An arginine on a strand of ParE, a plasmid stabilization protein from Rhizobiaceae, gives this site its mixed character: its charged tip can pair with acids, while its long stem joins nearby leucines in a nonpolar patch. Beside the strands lies a helical face bearing hydrophobic residues and more arginines.

The target sequence: MEVVYLPQAVADLRWMRRYYVSIFPQGAKRAREQVVATERLLSGNPHVGEMLGIADVREFPIRRTPFTFIYRIRSERVEILRVWDQRGDPGRFSV

The starting design, a 65-residue minibinder: MKLSREEQLKLLYLFLDASPEMKRRFRRMSDEELERFFDRVEEVAEEVAKGYAREWFEDLEEEEQ

Predicted starting complex, target first:
């Protein structure tokens, strides 16, 4: 199943990249590898993520990073909505 | 099948990384206005969606020259 990134997820990825390049340069290559590995996992196993309770939205952690994919399953593809820093605001899903 | 107003708001916050000011504006919309705005945001987001893992990998290599 194809994995695509919505616009805010693209911006989140750029922020994640900047975080690693500036703060943890020695971990940047591994973080990139984990993003790719997790994308491939979701491509073959889209239902592995935990339901967030927001419509059909799921989360799945990117191993060895503080980041999580926030995603949903559409008919022909997996859509990544956000690449979320788990250390962020706990009220971020509040209405 | 049909998303509630609350679900539309929560998804909009994910799609747009909404600020507190943006959240207030969305909450002031009528159900009809919100549904139309949500549909447009979702449609545009999906239209421009990218397979970015490949590009992210390439971008890092270019900068590491």
């Amino acid at each position: 199943m194809e994995v695509v990134y919505l616009p805010q997820a693209v911006a989140d990825l750029r922020w994640m990249r900047r975080y690693y390049v500036s703060i943890f340069p020695q971990g940047a290559k591994r973080a990139r590898e984990q993003v790719v590995a997790t994308e491939r996992l979701l491509s073959g196993n889209p239902h592995v993520g935990e339901m967030l309770g927001i419509a059909d939205v799921r989360e799945f952690p990117i191993r060895r990073t503080p980041f999580t994919f926030i995603y949903r399953i559409r008919s022909e593809r997996v859509e990544i909505l956000r690449v979320w820093d788990q250390r962020g605001d706990p009220g971020r899903f509040s209405v | 099948m049909k998303l509630s107003r609350e679900e539309q708001l929560k998804l909009l916050y994910l799609f747009l990384d909404a600020s507190p000011e943006m959240k207030r504006r969305f909450r002031r919309m009528s159900d009809e206005e919100l549904e139309r705005f949500f549909d447009r945001v979702e449609e545009v987001a999906e239209e421009v969606a990218k397979g970015y893992a490949r590009e992210w990998f390439e971008d890092l290599e270019e900068e590491e020259q």

All structures and binding outcomes here come from computation, not experiment.

That arginine is target R72. At the start, binder E42 and E46 in helix 3 form salt bridges with it and target R74, while binder F15 in helix 1 rests against it. Binder K50, in the loop leading to helix 4, makes a backbone hydrogen bond with target Y5. Each trial modifies the template, the best design so far.

## Trial 1

With K10→F/L16→E, predicted affinity falls sharply. In the template's helix 1, K10 lies against target I54 and V95, and L16 grazes target Q8. The variant cannot be placed reliably, so there are no new contacts to explain the loss.

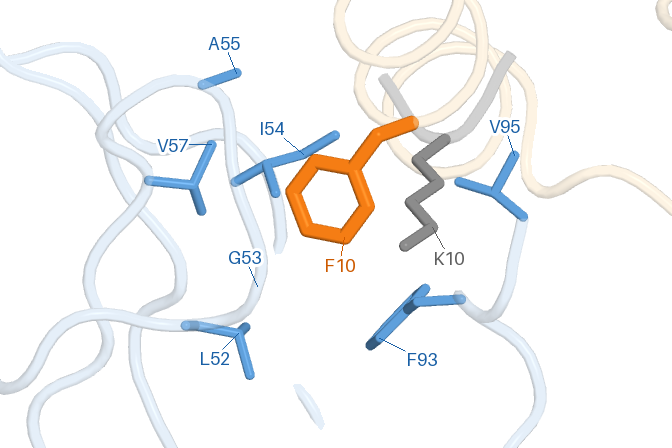
K10→F near target I54, F93 and V95, with the old side chain gray, the new one orange and target residues blue. Throughout, dashed lines are the polar contacts of just the one model drawn; a bond that most other predictions lack is treated as absent in the text.

## Trial 2

E7→D/A45→V is predicted to be advantageous. The shorter acid still meets target A55. In helix 3, valine keeps alanine's contact with target P7 and also reaches L6, though binder L11 leaves target I54. Fuller hydrophobic packing may explain the gain, but neither substitution is tested alone. Both enter the template.

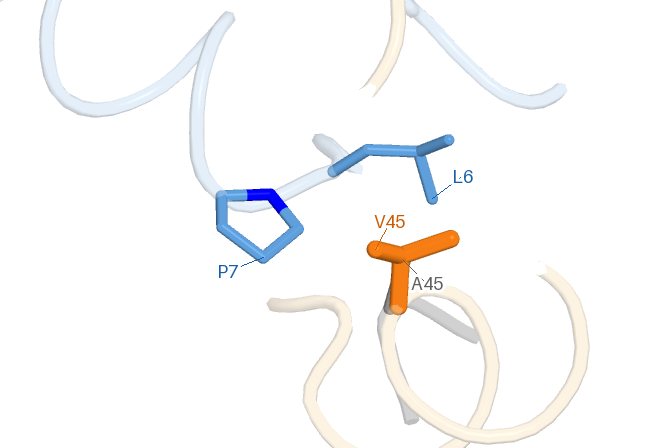
A45→V beside target L6 and P7.

## Trial 3

A49→L/R54→K gives a much poorer predicted binder. Loop residue A49 touches target V4; leucine also reaches L6 and E79, but binder E46 loses its salt bridge to target R72 and backbone hydrogen bond to R77. Binder position 54 has no steady partner either way. The leucine may crowd the polar network. The template stands.

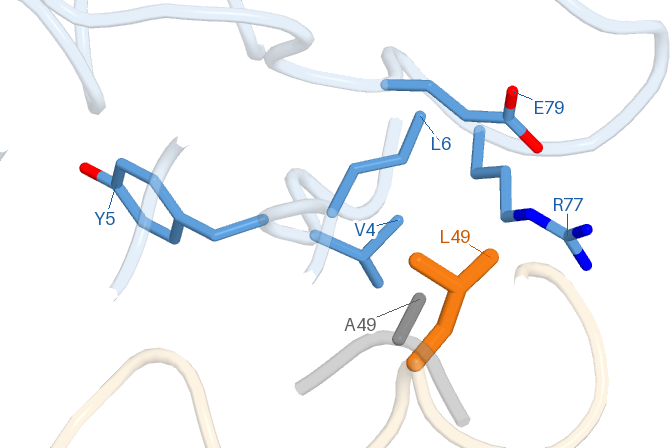
A49→L among target V4, L6, R77 and E79.

## Trial 4

L14→F/E46→I leaves computed binding about level. In helix 1, phenylalanine trades target V57 for I54, I70 and L81. Isoleucine stays against target E79, removing a like-charge pairing but also the salt bridges to R72 and R74. Gains and losses may cancel, and neither substitution is kept.

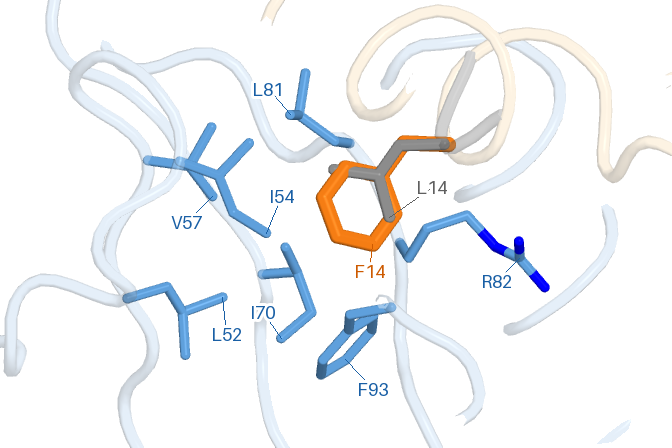
L14→F amid target I54, V57, I70, L81 and R82.

## Trial 5

After F15→I/A49→V, computed binding goes down. The binder's F15 ring spans target L6, R72 and L81, whereas isoleucine reaches only L6. Valine exchanges target V4 for V10 and a backbone hydrogen bond with Y5, which perhaps cannot repay the ring's loss. The template is unchanged.

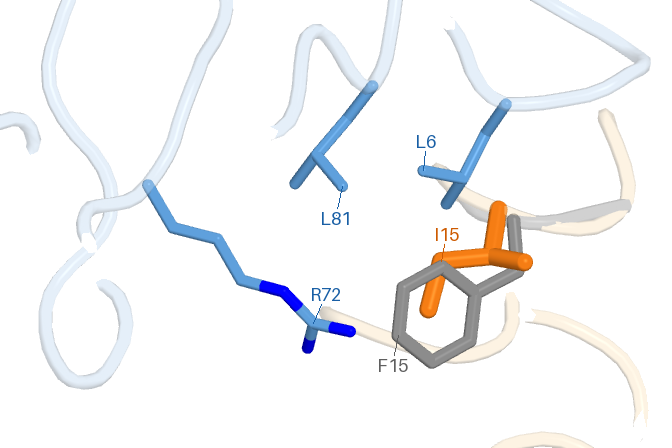
F15→I facing target L6, R72 and L81.

## Trial 6

F15→W/A49→P is predicted to be severely damaging and is dropped. No trustworthy complex emerges. Tryptophan may be too large for the patch around target L6 and L81, or proline may distort the binder loop beside target V4.

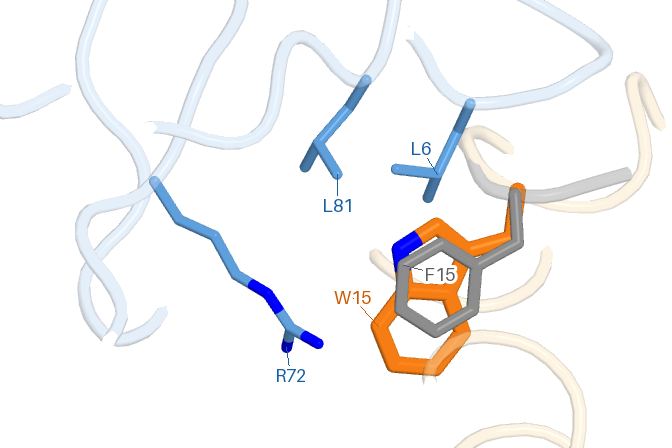
F15→W with target L6, R72 and L81.

## Trial 7

K10→N/F15→N sends predicted affinity far down, so the template stays. The binder's position becomes uncertain. Short, polar asparagines are probably poor replacements for the lysine stem against target I54 and the ring against target L6, R72 and L81.

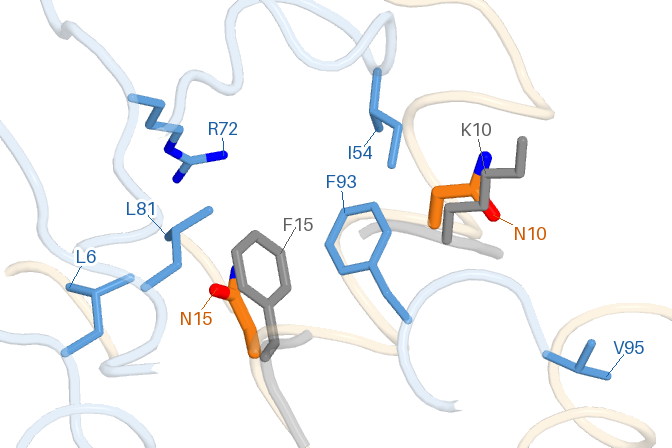
K10→N/F15→N near target L6, I54, R72 and L81.

## Trial 8

L3→Y/F57→W makes a better predicted binder. Near the binder's N terminus, L3 only brushes target A55; tyrosine lies against A55 and D56 and hydrogen-bonds to D56 and R72. In helix 4, tryptophan retains target R32 and exchanges V36 for M16 and R17. The new hydroxyl, the broader ring or both could be responsible, and the pair is carried forward.

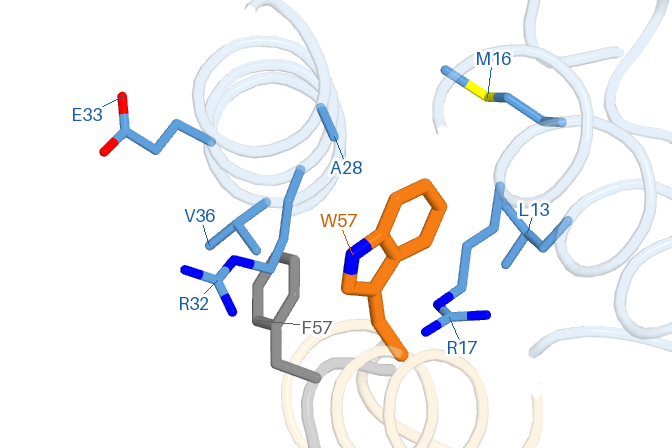
F57→W among target M16, R17, R32 and V36.

## Trial 9

D17→G/W56→I is predicted to be tolerated, with little net change. Glycine removes a binder loop's salt bridge to target R82. In helix 4, isoleucine keeps target V10 and L13 and adds Y5, while binder E64 pairs with target R17. These effects may offset each other. The pair is not adopted.

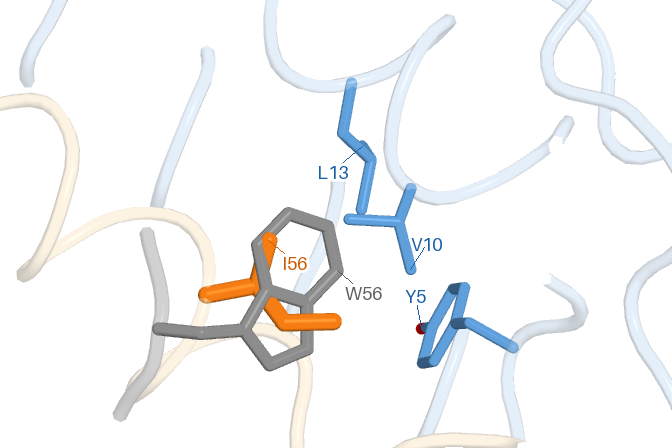
W56→I beside target Y5, V10 and L13.

## Trial 10

With Y52→S/W56→I, predicted affinity rises. Binder loop position 52 only skims the target before and after. Isoleucine again adds target Y5, and binder L60, E63 and E64 gain target L13, R14 and R17 respectively, the acids through salt bridges. Smaller side chains may let helix 4 settle, this time with binder D17 intact. Both substitutions join the template.

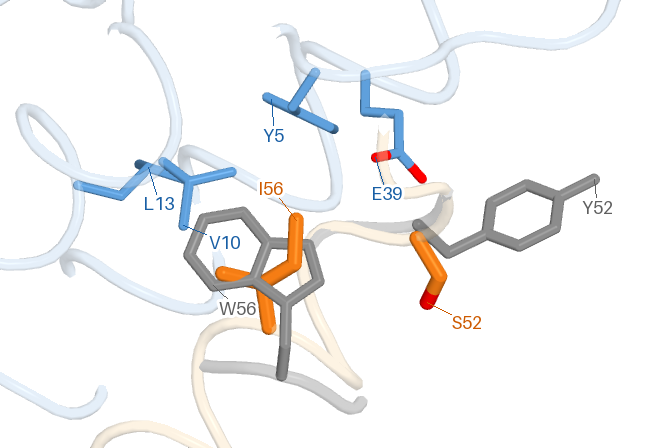
Y52→S/W56→I with target Y5, V10, L13 and E39.

## Trial 11

A49→S/E61→G lowers computed binding and is set aside. Serine keeps alanine's contacts with target V4 and L6, but brings a hydroxyl to nonpolar neighbors. Glycine gives up E61's contact with target R17 and salt bridge to R32, and may loosen helix 4, although binder E58 takes over that bridge.

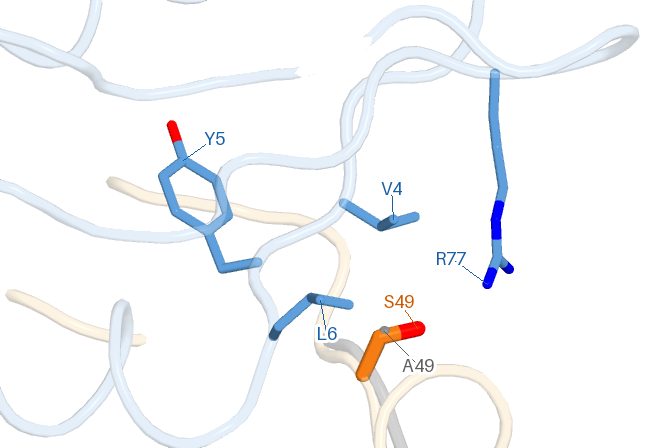
A49→S near target V4, Y5 and L6.

## Trial 12

Y3→L/E46→F yields a far poorer predicted binder. Leucine forfeits the hydrogen bonds to target D56 and R72. Phenylalanine leans on target R77 but cannot bridge to R72 or R74, and binder E42 loses its bridge to R74 too. Stripping polar partners from both directions plausibly explains the drop. The template holds.

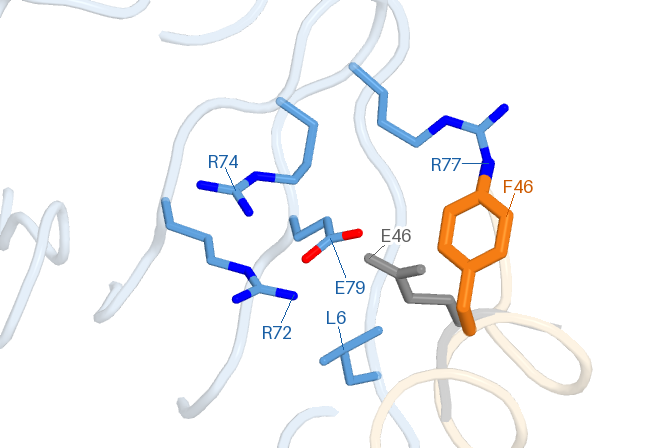
E46→F among target R72, R74, R77 and E79.

## Trial 13

A53→N/R54→F is predicted to be damaging and is discarded. Early in helix 4, A53 touches target Y5 and makes a backbone hydrogen bond to E39, while binder R54 meets target V36. Neither replacement finds a lasting contact, and binder S52 now engages target V3, suggesting that this segment shifts.

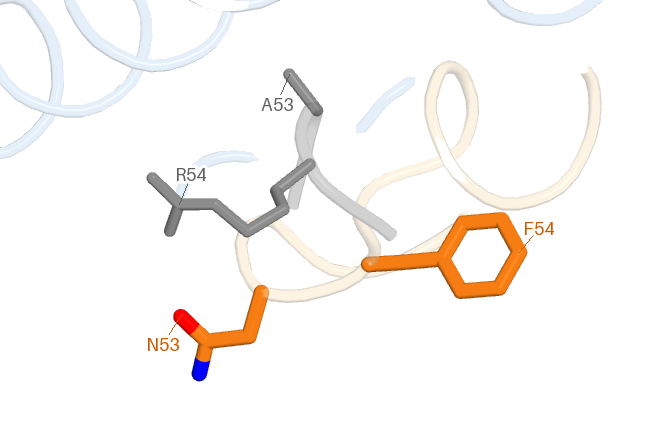
A53→N/R54→F, with the old binder overlaid on the new pose and no target residue near enough to draw.

## Trial 14

Under L16→F/A49→G, computed binding drops steeply, leaving the template as it is. Binder position 16 stays at the fringe of target Q8. Glycine loses the snug contact with target V4 and L6, while binder V45 leaves target P7 and binder E46 loses its bridge to target R72. Alanine's methyl may brace this whole stretch.

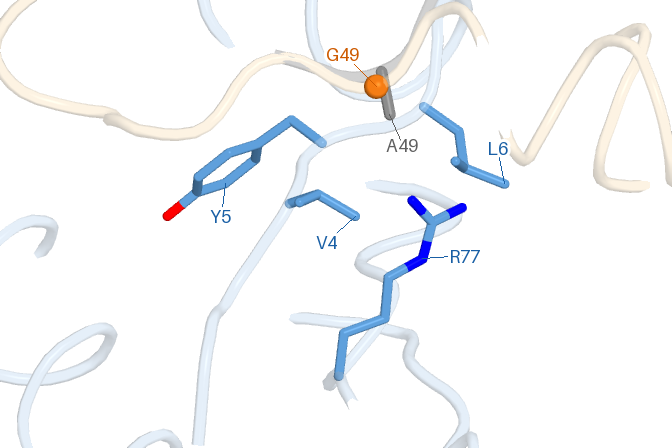
A49→G beside target V4, Y5 and L6.

## Trial 15

G51→V/R54→M reduces predicted affinity and is not retained. Binder position 51 remains peripheral, and methionine keeps target V36 without the like charge near R40. Binder L60 trades target L13 for R17, but the contacts offer no clear explanation. The loop may need glycine's flexibility.

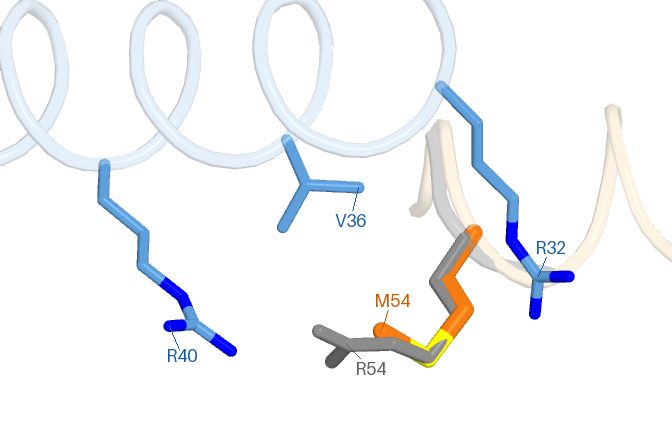
R54→M near target R32, V36 and R40.

## Trial 16

With R54→K/I56→V, computed binding goes down, and the template stays. Lysine leaves target V36 and sits near the like-charged R32. Valine, one carbon smaller than isoleucine, no longer holds target Y5, V10 and L13, and binder E63 loses its bridge to target R14. Helix 4 appears less well seated.

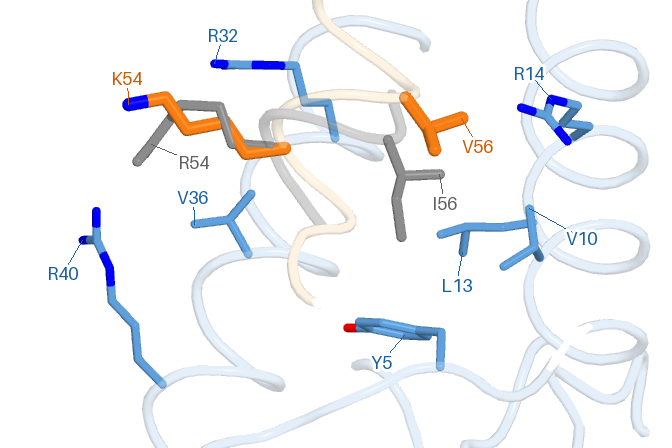
R54→K/I56→V with target Y5, V10, L13, R32 and V36.

## The resulting design

The best design comes from trial 10. It carries L3→Y/E7→D/A45→V/Y52→S/W56→I/F57→W and is a far better predicted binder than the start, with a confidently modelled interface.

Its sequence: MKYSREDQLKLLYLFLDASPEMKRRFRRMSDEELERFFDRVEEVVEEVAKGSAREIWEDLEEEEQ

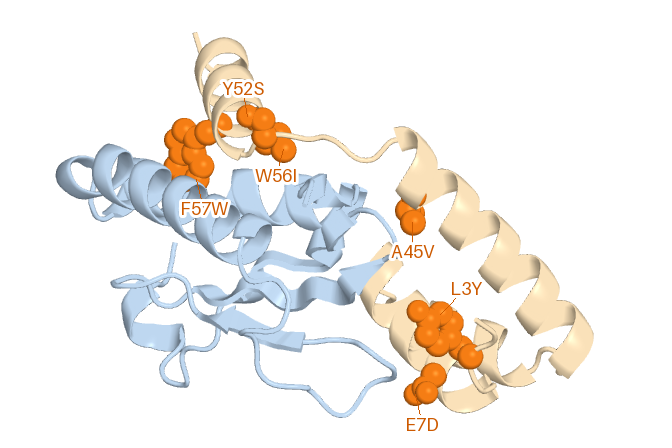
The whole final complex, with the target pale blue, the binder pale orange and side chains that differ from the start as orange spheres.

Along the target's strands, the predictions favor binder F15 and V45 over target L6, and polar partners for the arginines: binder Y3, E42 and E46 around target R72 and R74, and binder D17 at target R82. Losing E46 or D17 appears tolerable when contacts are gained elsewhere. On the helical face, they favor hydrophobic I56, W57 and L60 on the binder, followed by acids at 61, 63 and 64 to meet the target's arginines.

In between, they favor keeping binder A49, G51, A53 and R54 around K50's backbone bond to target Y5. Because substitutions come in pairs, single-position lessons remain inferences. The most consistent warning is against replacing binder F15, A49 or R54, since every variant that does so is a poorer predicted binder.